# Design review: a 65-residue minibinder against expansin

Target, expansin from rosids (possibly one domain of it): MSMPAFFRIARRGNEGIVPVFYRRVGCRRRGGVRFTMRGQGNFNMVILSNIGASGAVRAVAVRGSRGKTWLQMTRNWGANWQSSGDLRGQRLSFRVTLLDGKTMTFVNVVPSTWWFGQTFSSGGQFH

Starting binder: VRKFIVINLANMDNDSDDDIELLEEILEQFKSSDDPEAAKQFRALIEAFEESDGKDDVLIIEIDV

Predicted complex (target, then binder):
Amino acid sequence: MSMPAFFRIARRGNEGIVPVFYRRVGCRRRGGVRFTMRGQGNFNMVILSNIGASGAVRAVAVRGSRGKTWLQMTRNWGANWQSSGDLRGQRLSFRVTLLDGKTMTFVNVVPSTWWFGQTFSSGGQFH
Amino acid sequence: VRKFIVINLANMDNDSDDDIELLEEILEQFKSSDDPEAAKQFRALIEAFEESDGKDDVLIIEIDV
């Protein structure tokens, strides 16, 4: 990622900075919540796996890189979550909320080159 | 309640207004602050991006809201 794009975001964020803690995790590691794309065409499903803590997911939202809003996904059964709309060719971000209220937003965890059937590891995990 | 943002740097399009708009919306949780510790933390975050080639790193940001 080039510095100019992040610098623009950090400069705007300075207006409302709160104390944050961060760490860097190498993408070469395959840990963290995993996202498996399923479906076809305009029918999207995602299967969430390798979720720590309680593991009980209350809500999932998805957003494509060209999208303007988060799309609330509907649970099918177990760890299957679905939405409609053509997400192909877009980087995908997911917002996952557990029953206890813990929320994690996985920005661009799915690259724009994704295909149905592929699994992507996030590097981030609930604890 | 703590919130976490996990950013895959390899998948960011640095020149895309779409990626910038998404991050701005997520960062709307940040508030205006004169806290010098917050400014120090932002400087450290920028330095972490500068040290990364962007392909092997994931940033995890914790926000206590």

The site discussed here combines two stretches of target strand, V20 to V25 and T103 to V107, with the loops around them. It is mixed in character. Y22, F106, V107 and W70 offer greasy or aromatic surface, while R23, R24, R63, R91 and R95 make it strongly positive. The strands also have backbone groups that a binder strand could pair with.

The binder has two strands and two helices. In the starting model its placement on the target was not reliable, so its early contacts could not be read. All structures and outcomes below were computed; nothing was measured in a laboratory.

## 1. D19I + I20T

Honestly, the D19I + I20T candidate looked like a step backward from the starting design in the predictions. Both positions are in the binder's first helix. One replacement turned an acid into a greasy side chain, and the other turned a greasy side chain into a small polar one. Neither the old nor the new model placed them reliably. Losing a negative charge near an arginine-rich target may have hurt, but the pair was not separated. The starting design remained the current lead.

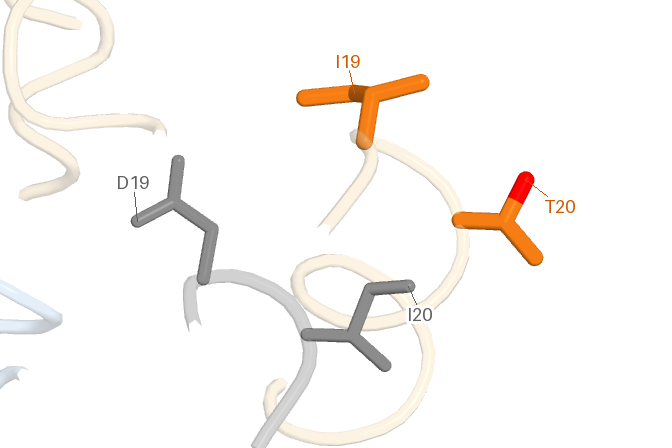
D19I + I20T, with the old side chains in gray and the new ones in orange, the old binder laid onto the new pose; no target residue is close enough to be drawn. Here and below, any dashes link polar atoms that lie close in one sampled model; the text goes by what most predictions agree on, which may be fewer bonds.

## 2. I20Y + L23R + L59H

The I20Y + L23R + L59H candidate was predicted to show weaker binding than the current lead. I20 and L23 are in the first helix, L59 in the second strand. No dependable contacts were modelled before or after. All three replacements added polarity where the lead had greasy side chains, which may have been unfavorable, though no single one can be blamed. The lead stayed unchanged.

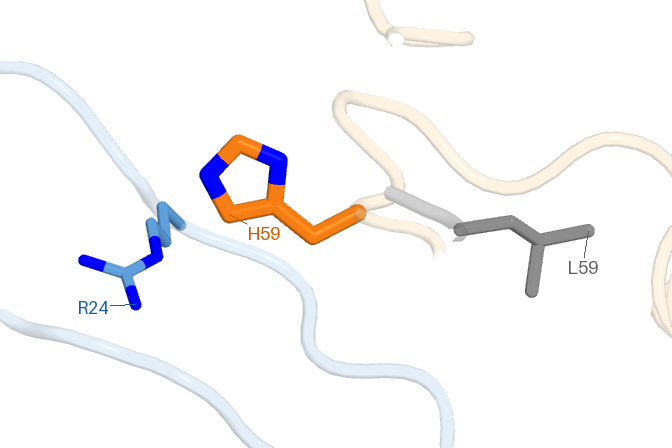
L59H near target residue R24, with the old binder laid onto the new pose.

## 3. V6Y + I61Y

V6Y + I61Y appeared to impair predicted binding to the target. The replacements put a tyrosine in each of the binder's strands. The model gave no trustworthy contacts for either version. Tyrosine is much bulkier than valine or isoleucine, so crowding is a possible cause, but only a guess. Neither replacement was kept.

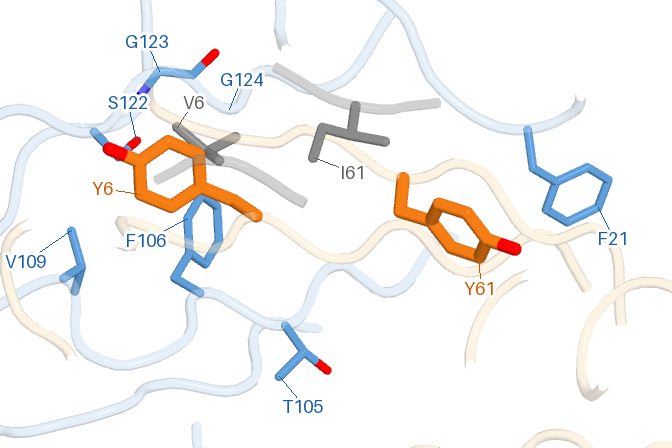
V6Y + I61Y beside target residues F21, T105, F106, V109, S122, G123 and G124.

## 4. A38L + A48V

Change: A38L + A48V. Predicted effect on the binder's hold on the target: neither tighter nor looser. Both positions are in the second helix, and both replacements enlarged a small greasy side chain. In the new model, neither L38 nor V48 had a lasting contact with the target, which fits the flat result. The starting design was still the lead.

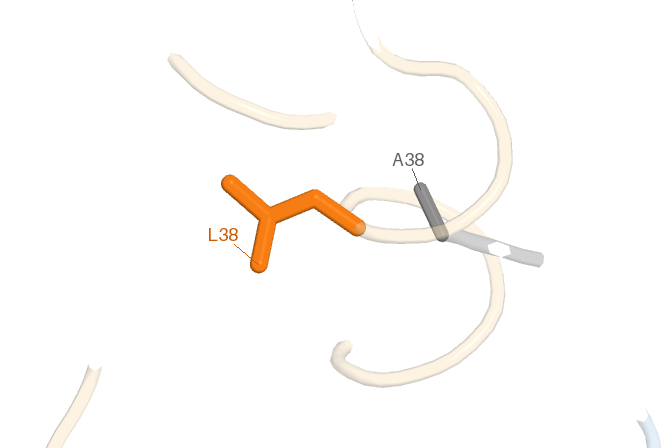
A38L, with the old binder laid onto the new pose; no target residue is close enough to be drawn.

## 5. L45I + D64L

Honestly, the L45I + D64L candidate looked like an improvement in the predictions. I45, in the second helix, rested against the target's Y22, and L64, near the end of the second strand, lightly met V18 and P19. The old contacts were unreadable, so what changed is uncertain. A greasy leucine probably suits V18 and P19 better than a charged aspartate does. Both replacements were carried forward into a new lead, and their shares of the gain are unknown.

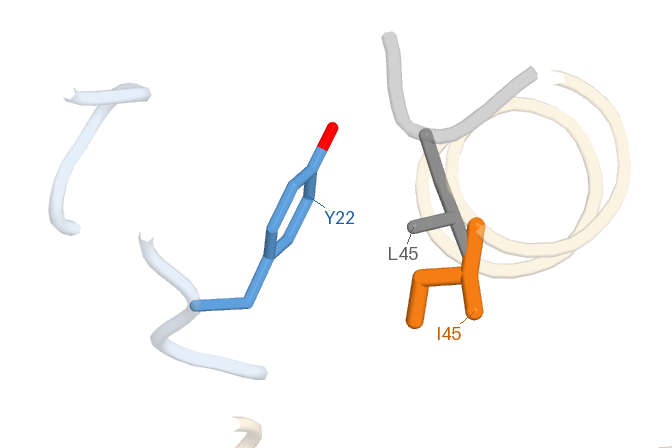
L45I beside target residue Y22, with the old binder laid onto the new pose.

## 6. M12R

The M12R candidate was predicted to show stronger binding than the current lead. M12, in the loop after the first strand, had only grazed the target's N108; R12 only grazed R91. Two positive charges side by side do not explain a gain. The whole pose shifted, however: the binder's N8 now rested on N108, the N11 side chain hydrogen-bonded to the backbone of V109, and I45 reached F7. Those contacts may account for the result. M12R joined the lead.

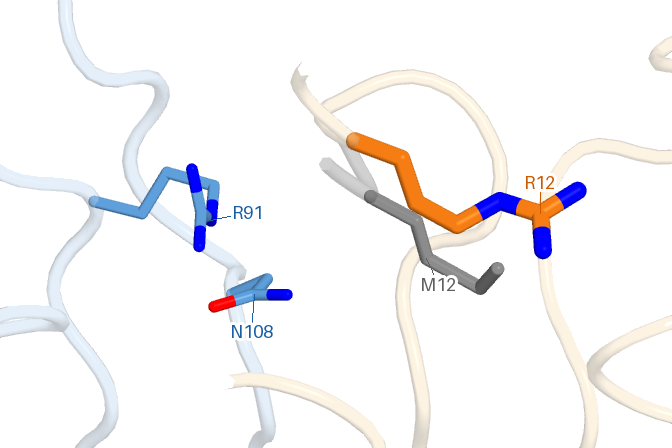
M12R beside target residues R91 and N108.

## 7. F4L

F4L appeared to have no effect on predicted binding to the target. F4 is in the first strand, where its backbone hydrogen-bonded with the backbones of T103 and T105 while its side chain lay against M104. L4 kept all of this. Leucine is smaller but still greasy, which probably suffices beside methionine. The replacement was not adopted at this point.

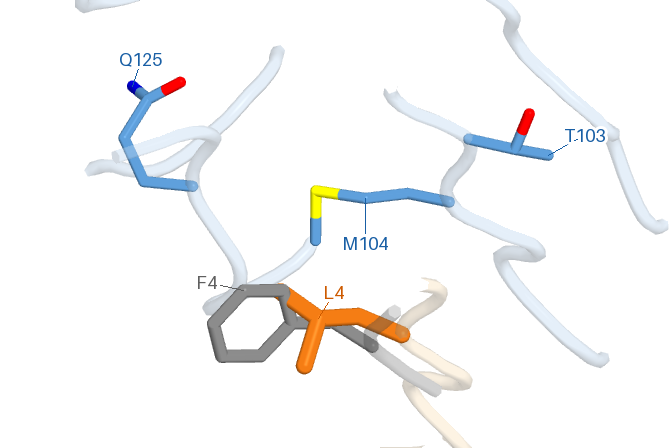
F4L beside target residues T103, M104 and Q125.

## 8. D34K + V58T

Change: D34K + V58T. Predicted effect on the binder's hold on the target: much looser. In the lead, D34, in the loop between the helices, lightly touched the target's R12, and V58, in the second strand, lightly touched R24, V25 and S122. The new model placed neither residue reliably. Swapping an acid for a lysine near an arginine probably did not help, but V58T came with it, so the cause is open. The lead was unchanged.

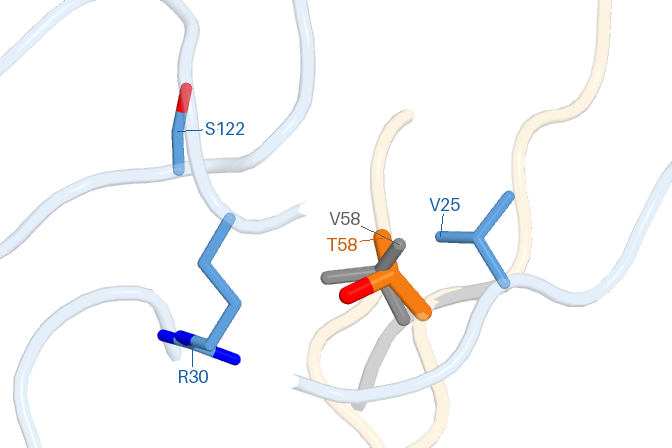
V58T beside target residues V25, R30 and S122.

## 9. R2K + I61V

Honestly, the R2K + I61V candidate looked like an improvement in the predictions. R2, at the start of the first strand, had brushed K102 and T103; K2 had no lasting contact. In the second strand, V61 stayed against Y22 just as I61 had. These contacts do not explain the gain, and neither replacement can be credited alone. Both were carried into the new lead.

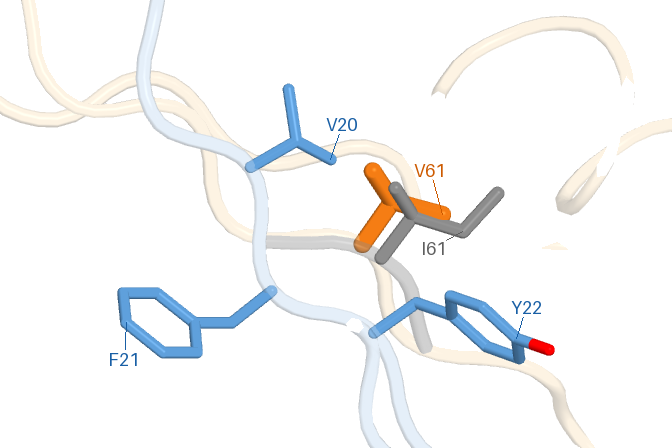
I61V beside target residues V20, F21 and Y22.

## 10. V6L + N11S + V58Q

The V6L + N11S + V58Q candidate was predicted to show far weaker binding than the current lead. L6 kept V6's backbone hydrogen bonds with T105 and V107 and its contact with F106, but moved from G124 to G123. S11 still reached the backbone of N108 and lay on P111, but lost N11's hydrogen bond to the backbone of V109; serine's shorter side chain may be why. Q58 gave up V58's backbone pairing with V25 for a side-chain bond to the backbone of G123. Elsewhere, D13 left R91 and I45 left I9. The three effects cannot be separated, and the lead stood.

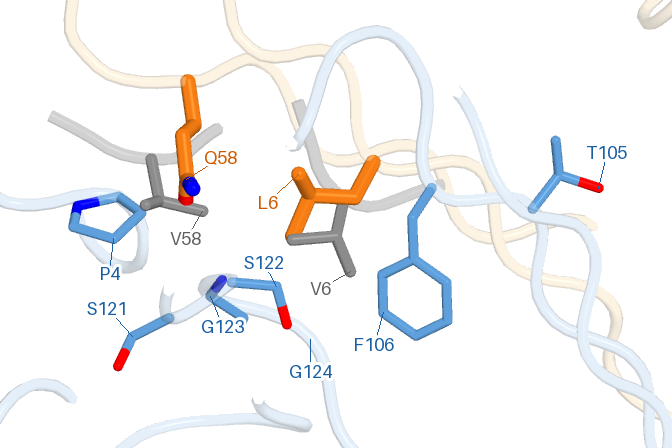
V6L + V58Q beside target residues P4, T105, F106, S121, S122, G123 and G124.

## 11. K3E

K3E appeared to have no effect on predicted binding to the target. K3, in the first strand, had grazed G101 and T103, while E3 sat more firmly against T103. D13 also gained a hydrogen bond to S112. Even with the charge reversed, the position seemed tolerant, and these small contact gains did not lift the result. The lead kept K3.

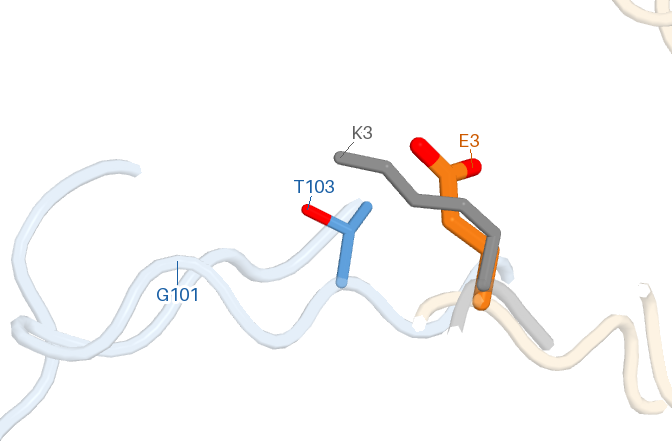
K3E beside target residues G101 and T103.

## 12. I7M + D35N + L59F

Change: I7M + D35N + L59F. Predicted effect on the binder's hold on the target: much looser. In the lead, I7 in the first strand rested on V107, L59 in the second strand rested on Y22, and D35 in the loop between the helices had no lasting contact. None of the three was placed reliably afterward. Methionine and phenylalanine are still greasy, so polarity alone does not explain the loss at those positions, and the blame cannot be divided. Nothing was adopted.

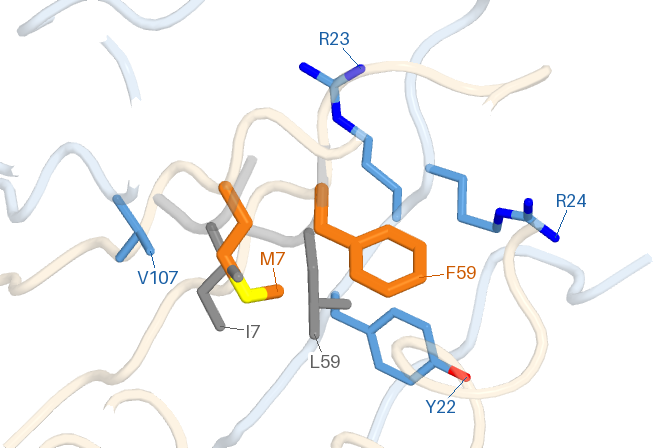
I7M + L59F beside target residues Y22, R23, R24 and V107.

## 13. V6N

Honestly, the V6N candidate looked like a large step backward in the predictions. N6 kept the backbone hydrogen bonds with T105 and V107 and still touched F106, adding M104 but losing G124. I45 also lost its contact with I9. As the only replacement, V6N can be held responsible: polar asparagine is probably a poorer partner than valine for this greasy patch. V6 stayed in the lead.

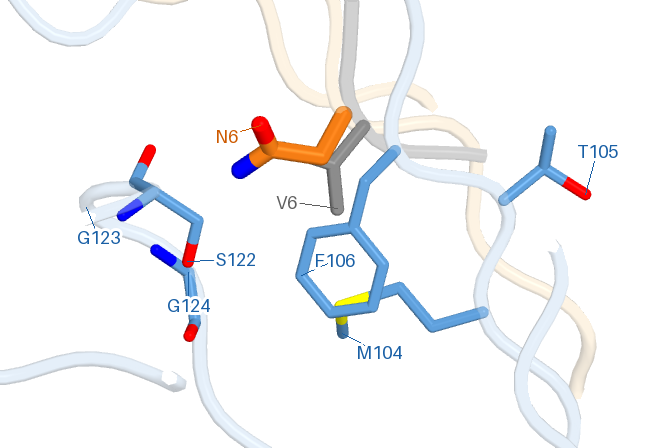
V6N beside target residues M104, T105, F106, S122, G123 and G124.

## 14. D35A

The D35A candidate was predicted to show far weaker binding than the current lead. Neither D35 nor A35 had a lasting target contact, yet the pose shifted. D13 gained a hydrogen bond to S112 and L22 met V107, while I26 in the first helix lost W70. That lost aromatic contact may matter, but the contacts do not fully explain so large a drop. D35 was retained.

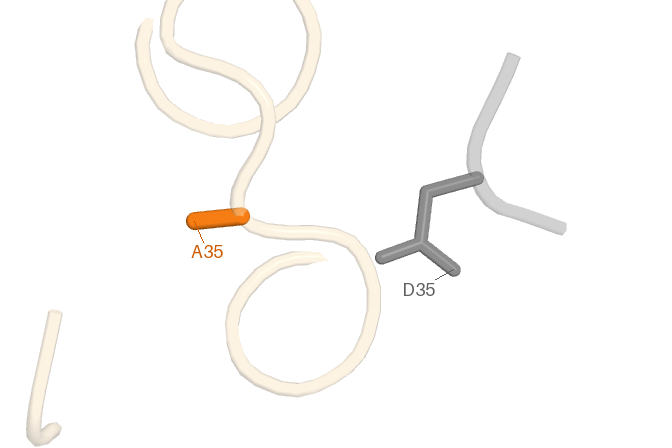
D35A, with the old binder laid onto the new pose; no target residue is close enough to be drawn.

## 15. V6N + D15H

V6N + D15H appeared to impair predicted binding to the target severely. V6 had paired with T105 and V107 and covered F106 and G124; D15, in the loop before the first helix, had no lasting contact. Neither new residue was placed reliably. The polar side chain at position 6 is a likely contributor, given the result for V6N alone, while the effect of D15H remains unknown. The lead held.

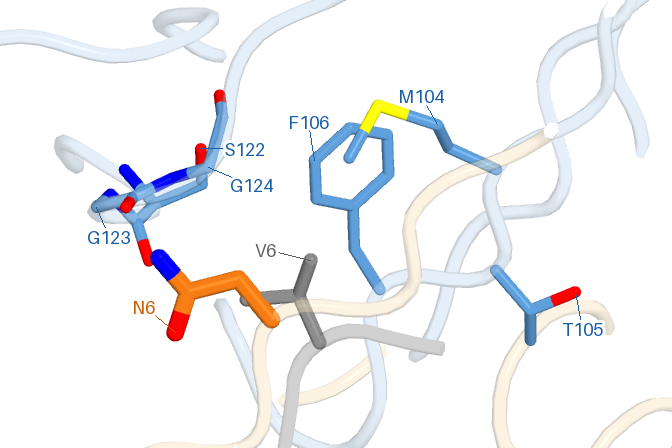
V6N beside target residues M104, T105, F106, S122, G123 and G124, with the variant laid onto the earlier design's pose.

## 16. K3E + F4L + D18E

Change: K3E + F4L + D18E. Predicted effect on the binder's hold on the target: tighter. E3 still grazed T103, and L4 kept F4's contacts. In the first helix, D18 had only brushed S65 and R91, whereas E18 lay against S65 and R66 and formed a salt bridge with R91. I5 also met T105, and D13 bonded to S112. Glutamate's extra length probably helped it reach R91. K3E and F4L had each been neutral alone, F4L on an earlier lead, but D18E was never isolated. All three were carried forward.

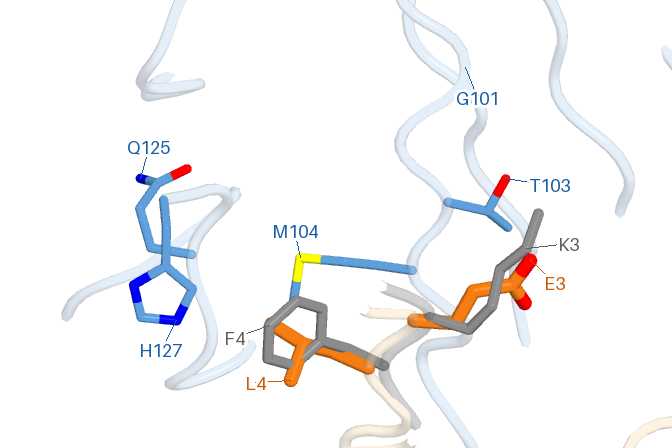
K3E + F4L beside target residues G101, T103, M104, Q125 and H127.

## 17. V6N + N8D + K55Y

Honestly, the V6N + N8D + K55Y candidate looked like a large step backward in the predictions. N6 kept its backbone pairing and contact with F106, and its side chain bonded to the backbone of G124. D8 kept N8's contacts and added a salt bridge with R29. Y55, in a loop, had no more lasting contact than K55. The added polar contacts evidently did not compensate; V6N again probably contributed, though the other two were not isolated. The lead remained as it was.

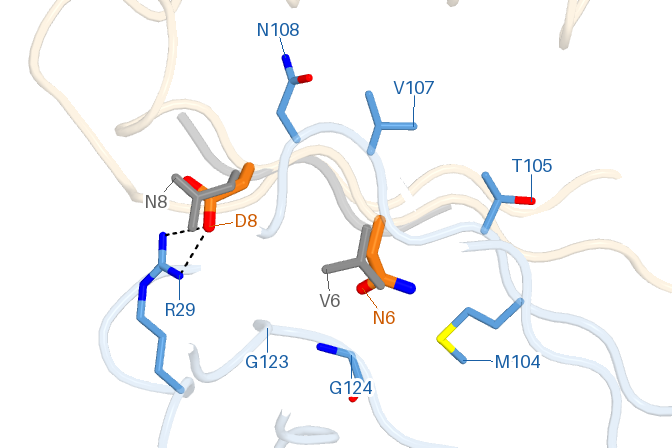
V6N + N8D beside target residues R29, M104, T105, V107, N108, G123 and G124.

## The final design

The overall best was the lead carrying L45I, D64L, M12R, R2K, I61V, K3E, F4L and D18E. It was predicted to bind far better than the starting design, with a confidently modelled interface.

Final binder: VKELIVINLANRDNDSDEDIELLEEILEQFKSSDDPEAAKQFRAIIEAFEESDGKDDVLIVEILV

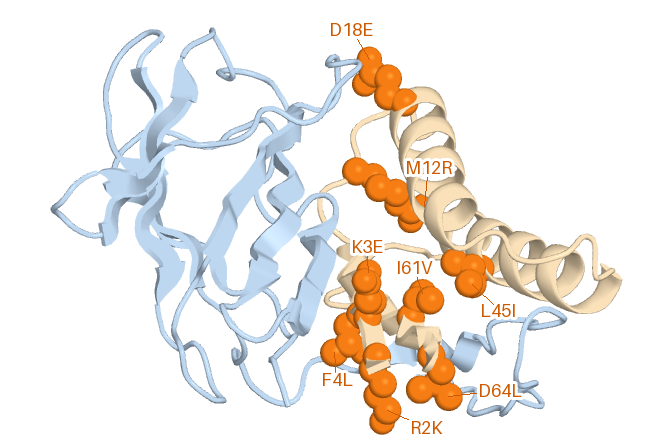
The whole final complex, with the target in pale blue, the binder in pale orange and the side chains that differ from the start as orange spheres.

## What this target wants from a binder

The predictions favor a first strand, residues 4 to 8, that pairs with the target's T103 to V107 through its backbone and turns mainly greasy side chains toward it. Position 6 is the clearest case: valine is favored, asparagine alone was predicted to be far worse, and leucine and tyrosine appeared only in losing combinations. Position 4 accepted phenylalanine or leucine, and position 3 tolerated a change of charge.

The predictions also favor acids facing the target's arginines. In the final model, D13, E18 and D19 engaged R91, and E25 engaged R63. Glutamate at 18 looks promising but came with other replacements. N11 is worth keeping for its side-chain bonds to the backbones of N108 and V109, although serine there was never tested alone.

Greasy contacts complete the interface: I26 on W70, L23 on V107 and L59 on Y22. Histidine and phenylalanine at 59 both sat in losing combinations, so leucine is the safer choice. D35 should also stay, since alanine alone was predicted to cost a great deal for reasons the contacts leave partly open.

What to avoid, on these predictions, is polarity at position 6, or trusting a new polar contact to make up for a lost greasy one.